# Design review: an antibody Fv against the anti-sigma F factor antagonist

The surface under review is a largely helical patch on the anti-sigma F factor antagonist from Bacillota, with adjoining loops and a short stretch of strand. It mixes aliphatic side chains with charged and polar ones. All structures and binding outcomes here are computed predictions, not laboratory measurements.

Target sequence: MGEIVKVKDDMLKINLKGEIDHHIASIIKDEIDRYIEKHKIKNILFNFKDVSFMDSSGVGMIIGRYKKLQKTGGKIGVIYLTPQVKKIFDISGLLNIVNCFRDEREAIEKL

Starting Fv: VH: QVQLVQSGAEVKKPGASVKVSCKAFGYNFSNWSIHWVRQAPGQGLEWVGWIIILGDLTNYAQKFQGRVTMTRDTSISTAYMELSRLRSDDTAVYYCARRSDDVSGLAIWGQGTMVTVSS VL: DIQMTQSPSSVSASVGDRVTIACRASESYYNQLNWYQQRPGKAPQLLIYAITSLLSGVPSRFSGSGSGTDFTLTINSLQPEDFATYYCQQSKTGPSTFGGGTKLEIK

Folding the sequences together gives this model.
């Protein structure tokens, strides 16, 4: 599983790693929700650089966080989608709700 | 093989609601979003909205906000579009559609459902 | 929502002619534009996606071009089956919109 880092006062960066299956997606969900409850997190940035695979449970995890952030006008950004992961985002419709950026610097500036 | 089959034609009075179904065949229904598009007689195509099936997340064209609801039942691979407070200018053929692999446009269409609103 | 303006609204042409249909978007930098053909009484059929890419099975006489806000569908050497209505569609993330359509009629 990856690293979770607070960036700025209100942004959470999630450095995902490995394979995102049902078990890992549930752990990531719980960790993110704990940070949101304890802090005033408005925006979330997912870093996919080290992700080799993601199934539908990963899509559901991201949608759930999107719905949660919508309540406060927050946004989700993504960086470094691999071709395989990007295809899953695309066909599911997830590209319609996340913001794609070139790198972390652009995401922090524009998200 | 991949197919979207819609419910039959409907005749409604102004003020009523209509719910159109779209049953999916030949693919993993949960993995693909569904779009709804309508066409009034003699008129052009008008996008109504989409639903991301897996997360039950919707987005509607501004014109339909507050009157349209898109849902799905994954146990029977079926998407629904409900339009409320119908008026005569809602008379149209309503299509469901989805993309194909690596294609940004709507490659797969249902046969259409005619909804007629008349007093 | 992005507005799509399509012109002309109708065109009369003969078999063998070259026809060009234009589509203009209200937003200048998005480039996921699709083209559809619709015959009377039938559901629309996708022809071209992502501005220039022909869907498998679409004849090579169809081509798409453009960038920014201005896009074009070209049909070289019209065939009898090409007499139909054509729609452009902007399909960026978020709401999607169609052009008003161009009816291509036999002269």
């Amino acid at each position: 599983m990856g690293e979770i880092v607070k960036v700025k006062d209100d942004m959470l960066k999630i450095n995902l790693k490995g394979e995102i299956d049902h078990h890992i997606a549930s752990i990531i969900k719980d960790e993110i929700d704990r940070y949101i409850e304890k802090h005033k997190i408005k925006n979330i940035l997912f870093n996919f650089k080290d992700v080799s695979f993601m199934d539908s449970s990963g899509v559901g995890m991201i949608i759930g966080r999107y719905k949660k952030l919508q309540k406060t006008g927050g946004k989700i950004g993504v960086i470094y989608l691999t071709p395989q992961v990007k295809k899953i985002f695309d066909i599911s419709g997830l590209l319609n709700i996340v913001n794609c950026f070139r790198d972390e610097r652009e995401a922090i500036e524009k998200l | 093989q991949v197919q979207l089959v819609q419910s039959g034609a409907e005749v409604k009075k102004p003020g009523a609601s209509v719910k159109v179904s779209c049953k999916a065949f030949g693919y993993n229904f949960s993995n693909w979003s569904i779009h709804w598009v309508r066409q009034a007689p003699g008129q052009g195509l008008e996008w109504v909205g989409w639903i991301i099936i897996l997360g039950d997340l919707t987005n509607y064209a501004q014109k339909f906000q507050g009157r349209v609801t898109m849902t799905r039942d994954t146990s029977i691979s079926t998407a629904y579009m409900e339009l409320s407070r119908l008026r005569s200018d809602d008379t149209a053929v309503y299509y469901c559609a989805r993309r194909s692999d690596d294609v940004s446009g709507l490659a797969i269409w249902g046969q259409g459902t005619m909804v007629t609103v008349s007093s | 929502d992005i507005q799509m303006t399509q012109s002309p609204s109708s065109v009369s042409a003969s078999v063998g002619d070259r026809v060009t249909i234009a589509c203009r978007a209200s937003e200048s930098y998005y480039n996921q534009l699709n083209w559809y053909q619709q015959r009377p009484g039938k559901a629309p059929q996708l022809l071209i996606y992502a501005i220039t890419s022909l869907l498998s099975g679409v004849p090579s006489r169809f081509s798409g071009s453009g960038s920014g806000t201005d896009f074009t569908l070209t049909i070289n050497s019209l065939q009898p089956e090409d007499f139909a209505t054509y729609y452009c569609q902007q399909s960026k993330t978020g709401p999607s919109t169609f052009g008003g359509g161009t009816k291509l009629e036999i002269k």

Binder residues are marked HC (heavy chain) or LC (light chain) and numbered sequentially along each chain. Each variant is built on the baseline, the best design so far, and compared with it.

## 1. HC W32V and HC L54G

One would expect this variant to bind more weakly than the starting baseline. Both mutations remove hydrophobic bulk, from CDR-H1 and CDR-H2 respectively. Neither design is placed reliably on the target, so contacts cannot explain the decline.

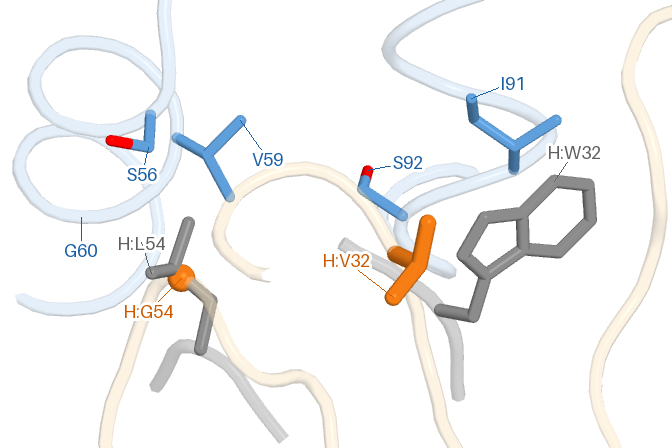
HC W32V and HC L54G are shown with old side chains in gray, new ones in orange, and target residues including V59, I91 and S92 in blue. Each close-up shows one of several predicted models, with close polar atoms joined by dashes; the text follows the consensus of the predictions, so the two can differ.

## 2. HC I52Y and HC D101E

Binding-wise, this variant is predicted to be impaired. It puts an aromatic ring in CDR-H2 and lengthens an acidic side chain in CDR-H3. The pose remains uncertain, and the two effects cannot be separated.

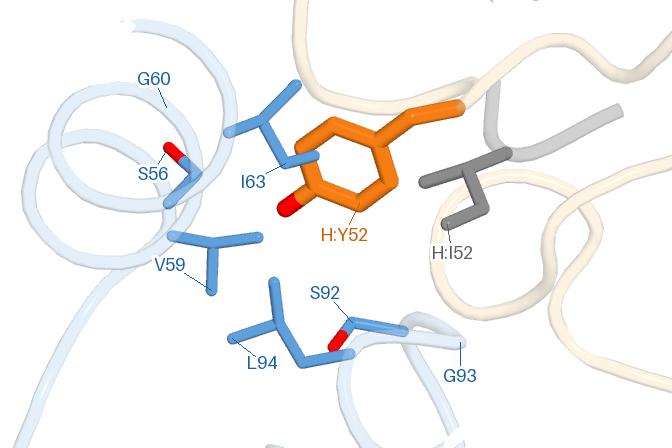
HC I52Y is shown with target residues including V59, I63 and G93.

## 3. LC T93P

LC T93P may leave the binder about as potent as the baseline, by prediction. Proline removes a hydroxyl and constrains the CDR-L3 backbone, but there is no dependable pose to interpret. Threonine stays.

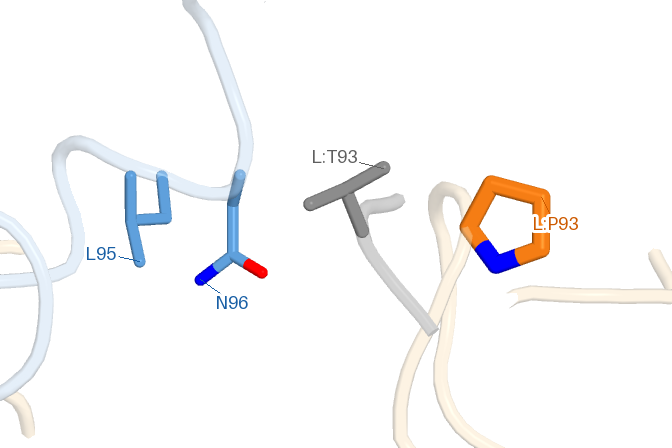
LC T93P is shown with target L95 and N96.

## 4. HC I52V

The computed binding call for HC I52V is a loss. Valine keeps isoleucine's branching but is one carbon smaller. Reach may matter here, though the uncertain placement cannot confirm it.

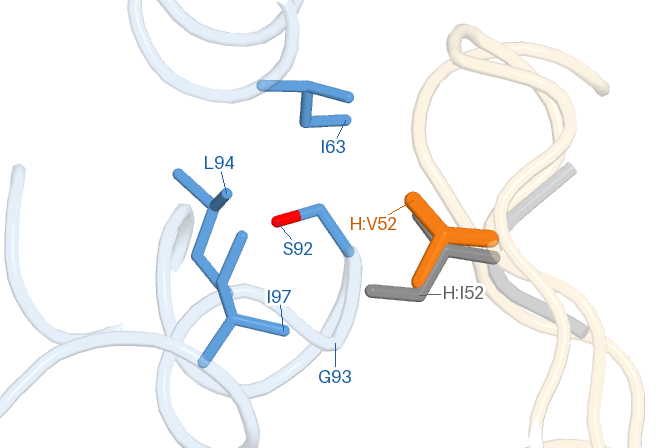
HC I52V is shown with target residues including I63, G93 and I97.

## 5. HC I52S

As modelled, the HC I52S variant should bind less tightly than the baseline. Serine is smaller still, and polar. The result fits a need for hydrophobic bulk, again without trustworthy contacts.

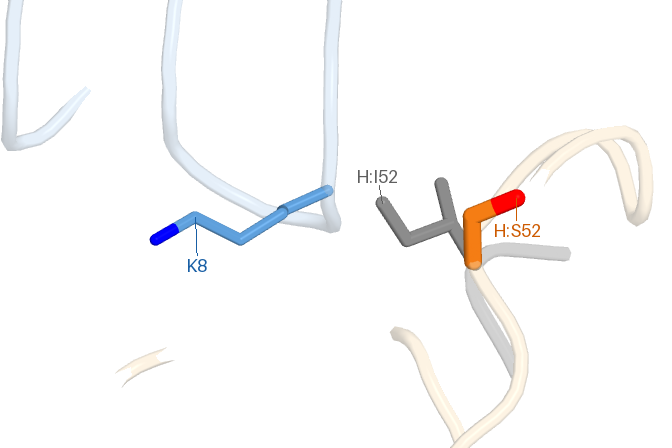
HC I52S is shown with target K8, the old binder laid onto the new pose.

## 6. HC I52L and HC L57F

One would expect weaker binding from this pair of CDR-H2 mutations. Both keep hydrophobic character while changing shape, which suggests that hydrophobicity alone is insufficient. The pose is unresolved, and the starting design remains the baseline.

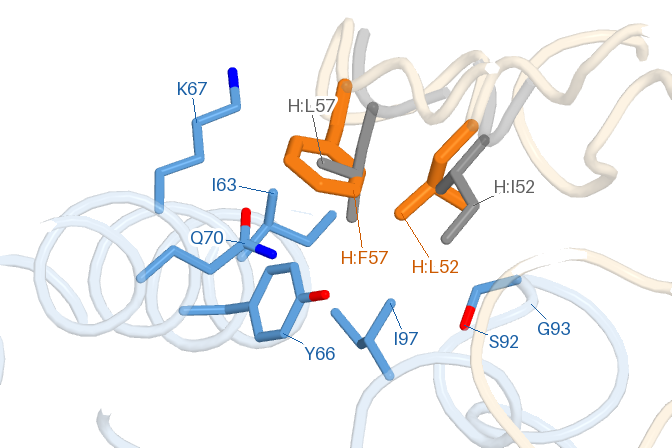
HC I52L and HC L57F are shown with target residues including I63, Y66, K67 and I97.

## 7. HC N31I and HC D102G

Predicted binding is improved in this variant. The Fv now takes a credible pose, with HC I31 in CDR-H1 resting against target I91 and HC G102 in CDR-H3 making no consistent contact. Added hydrophobic contact, removal of a charge or greater loop freedom could each contribute. Both mutations carry forward.

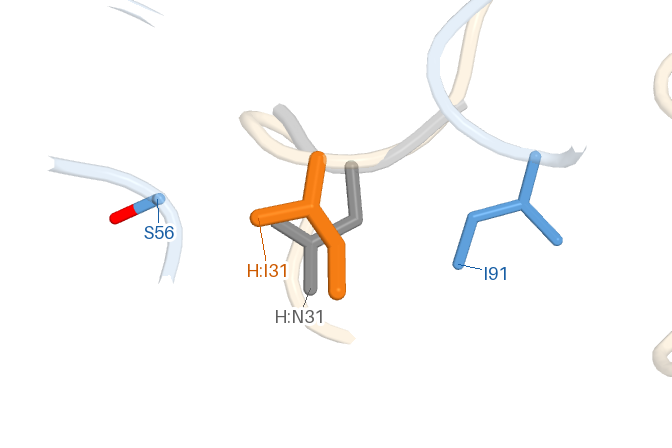
HC N31I is shown with target S56 and I91.

## 8. HC D101A

HC D101A may render the binder more potent than the baseline, according to the prediction. The aspartate lies against target K87 and forms a salt bridge with it, whereas alanine only grazes target K87, D90 and I91. Meanwhile, the HC G102 backbone gains a hydrogen bond to target D90.

Removing a negative charge near that aspartate plausibly lets the loop settle, outweighing the lost salt bridge. HC A101 joins the baseline.

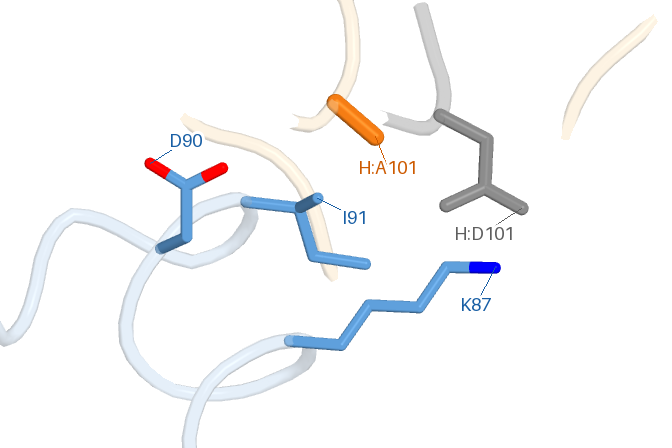
HC D101A is shown with target K87, D90 and I91.

## 9. HC G55H and HC L57S

The computed call for this pair is a large loss of binding. In the baseline, the HC G55 backbone hydrogen-bonds to target K67, and HC L57 nestles against target I63, Y66, K67 and I97. The variant has no reliable placement. Histidine may disturb the loop and serine probably gives up hydrophobic packing, but their shares are unknown.

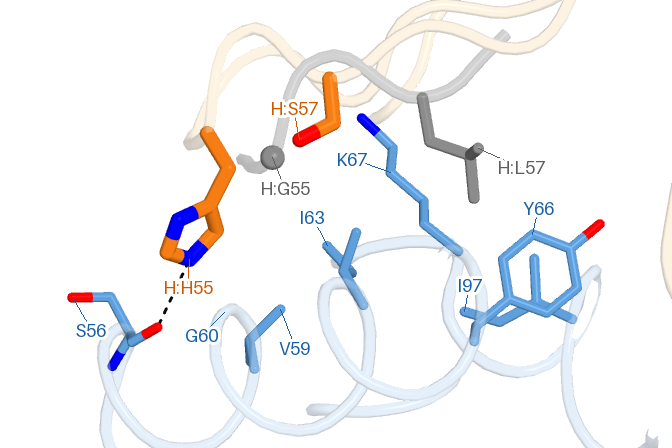
HC G55H and HC L57S are shown with target residues including I63, Y66, K67 and I97.

## 10. HC G55V

The HC G55V variant should, as modelled, bind far less tightly than the baseline. This mutation alone unsettles the pose in which glycine hydrogen-bonds to target K67. CDR-H2 may need a backbone conformation or a close approach that a side chain obstructs.

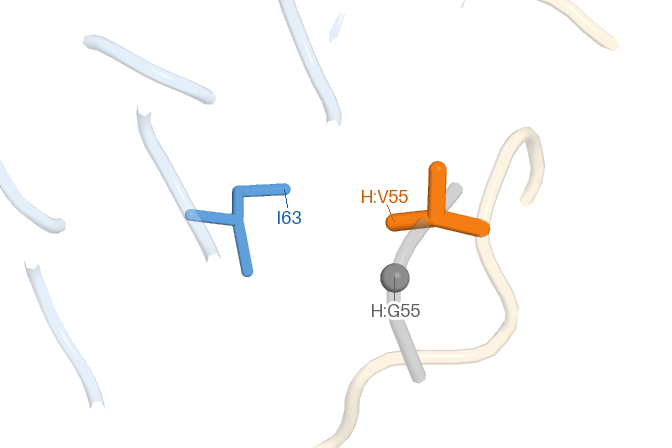
HC G55V is shown with target I63.

## 11. HC R99L and LC K92P

One would expect this variant to bind more weakly than the baseline. HC R99 in CDR-H3 forms a salt bridge with target D90 and hydrogen-bonds to its backbone. Leucine merely brushes that residue, and the HC G102 bond to it also disappears.

LC K92 in CDR-L3 has no lasting contact, while proline skims target N96. HC I52 gains contact with target I97. The lost polar network is the likelier cause, though neither mutation is isolated.

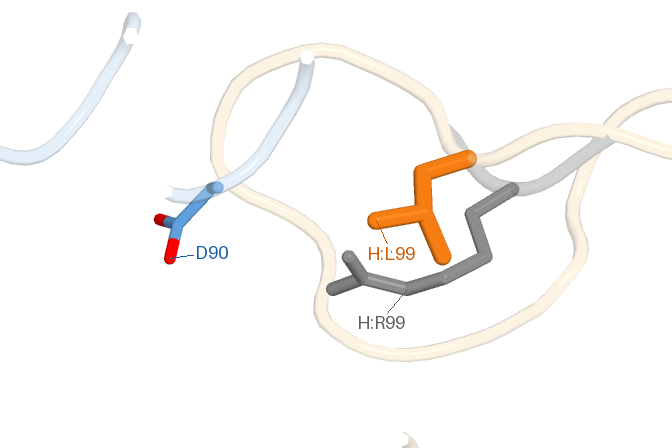
HC R99L is shown with target D90.

## 12. HC I52V and HC D56F

Binding-wise, this variant is predicted to be severely impaired. In the baseline, HC I52 sits against target G93 and HC D56 lightly contacts target K67; afterward, the pose is uncertain. Valine is already unfavorable in variant 4, and replacing the CDR-H2 acid near a lysine with a bulky ring may add to the cost.

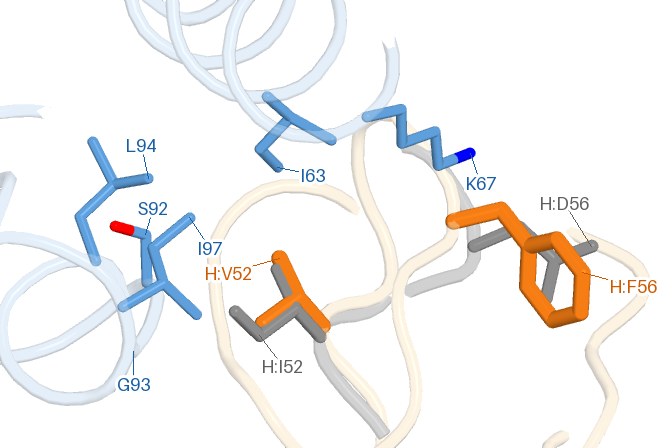
HC I52V and HC D56F are shown with target residues including K67, G93 and I97.

## 13. HC I52L

HC I52L is predicted to render the binder far less potent than the baseline. Leucine still meets target G93, but the backbone hydrogen bond between HC S33 and target I91 is lost. Because the two side chains are isomers, the inference is that branching matters, perhaps by setting how closely CDR-H1 can approach.

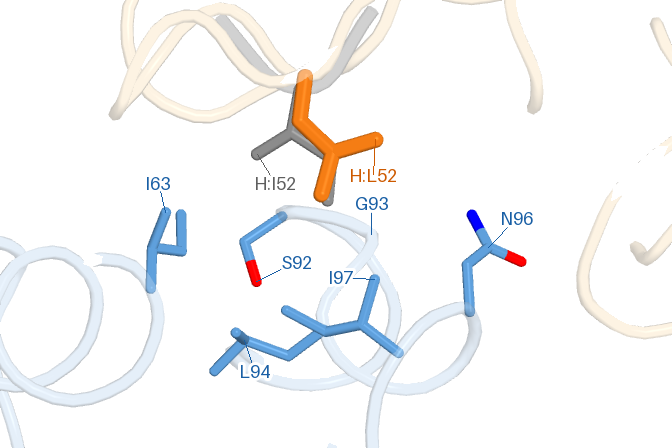
HC I52L is shown with target residues including S92, G93 and I97.

## 14. HC G55E and HC A101W

The modelled binding call for this pair is a large loss. The baseline's HC G55 bond to target K67 and light HC A101 contacts with target K87, D90 and I91 give way to an undetermined pose. This fits the other replacements of HC G55, although tryptophan may also contribute.

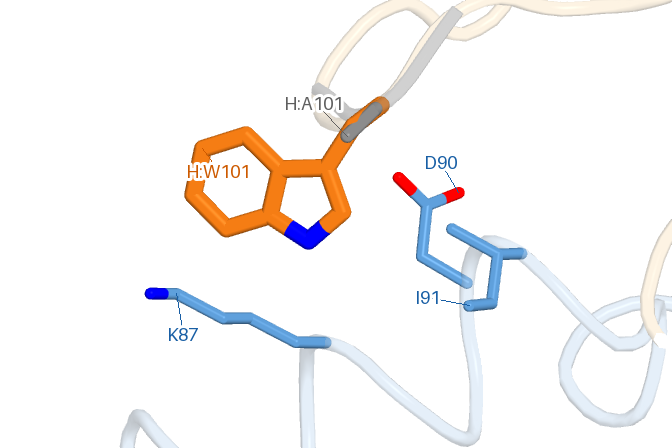
HC A101W is shown with target K87, D90 and I91.

## 15. HC W32S

By prediction, the HC W32S variant should bind far more tightly than the baseline. Tryptophan presses against target I91, while serine only grazes target I91 and S92. HC I31 also loses its contact with target I91 and its backbone hydrogen bond to target S92.

In exchange, HC I52 reaches target I97, HC L54 trades target S56 for I63, and HC R99 gains packing against target D90. Removing the large ring appears to let the other loops seat better. Variant 1 also shrinks this position, but its accompanying HC L54G prevents a clean comparison. HC S32 carries forward.

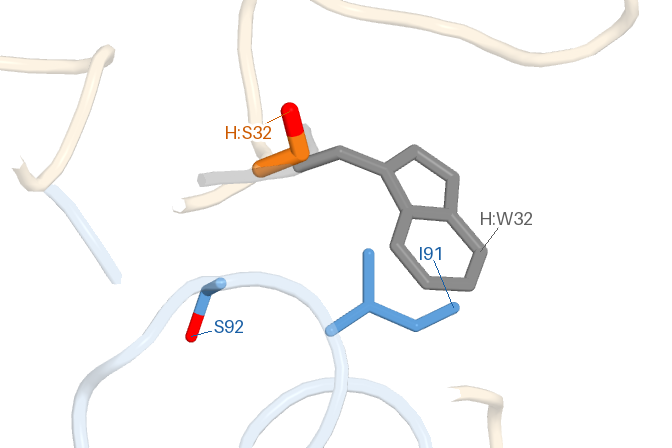
HC W32S is shown with target I91 and S92.

## 16. HC A101W

One would expect HC A101W alone to bind far more weakly than the baseline. Alanine now fits against target K87 and I91. Tryptophan keeps both and adds target I88, while HC R98 gains contact with target I91. These extra contacts do not explain the decline, though the ring may strain CDR-H3.

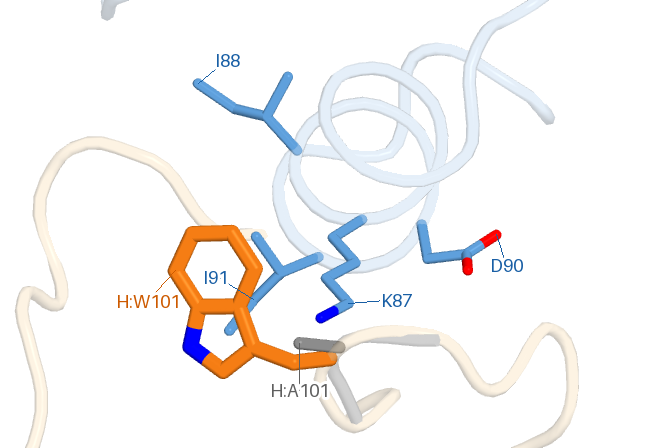
HC A101W is shown with target K87, I88, D90 and I91.

## 17. HC W50T

Computed binding is impaired in the HC W50T variant. The CDR-H2 tryptophan spans target N96 and I97, whereas threonine reaches only N96. HC R99 loses its hydrogen bond to target N96, and LC T93 loses both its contact with target I97 and its hydrogen bond to target N99.

New contacts from LC Y30 and LC K92 to target C100 apparently do not compensate. The ring may brace this part of the interface, and it stays.

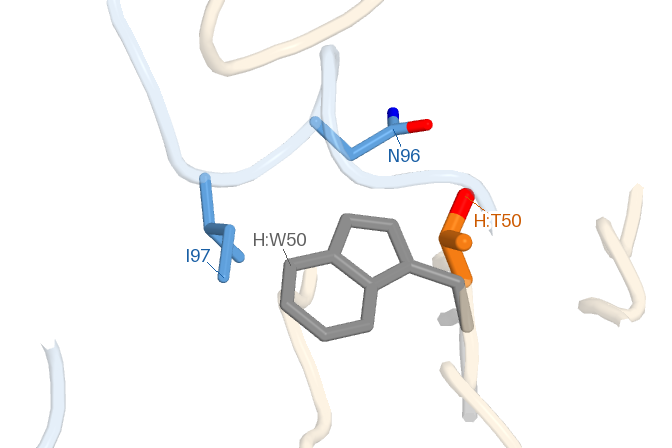
HC W50T is shown with target N96 and I97.

## The final design and what the target favors

Variant 15 is the best overall, carrying HC N31I, W32S, D101A and D102G. It has a confidently modelled interface and is predicted to bind far better than the start.

Final Fv: VH: QVQLVQSGAEVKKPGASVKVSCKAFGYNFSISSIHWVRQAPGQGLEWVGWIIILGDLTNYAQKFQGRVTMTRDTSISTAYMELSRLRSDDTAVYYCARRSAGVSGLAIWGQGTMVTVSS VL: DIQMTQSPSSVSASVGDRVTIACRASESYYNQLNWYQQRPGKAPQLLIYAITSLLSGVPSRFSGSGSGTDFTLTINSLQPEDFATYYCQQSKTGPSTFGGGTKLEIK

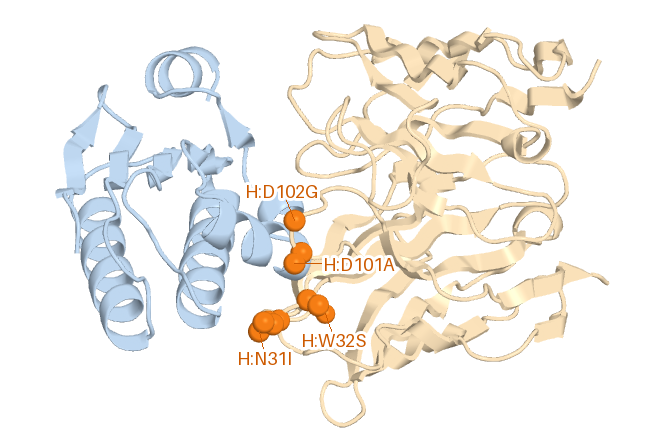
The final complex shows the target in pale blue and the binder in pale orange, with side chains that differ from the start as orange spheres.

The predictions favor a precisely shaped hydrophobic CDR-H2. HC W50 covers target N96 and I97, and HC I52 meets target G93 and I97, with isoleucine preferred over leucine, valine or serine. HC G55 supplies a backbone bond to target K67. HC L54 contacts target V59 and I63, and HC L57 contacts target Y66, K67 and I97, although neither leucine is tested alone.

Polar contacts surround this patch. HC R99 lies against target D90 and bonds to target N96, while the backbones of HC G102 and V103 bond to target D90. HC S33 and LC G94 pair with the target backbone at I91 and N96 respectively, and LC T93 bonds to target N99.

The predictions also favor small side chains at two positions, serine at HC 32 and alanine at HC 101. They argue against tryptophan at either, aspartate at HC 101, any of the tested side chains at HC 55, and trimming HC W50 or reshaping HC I52.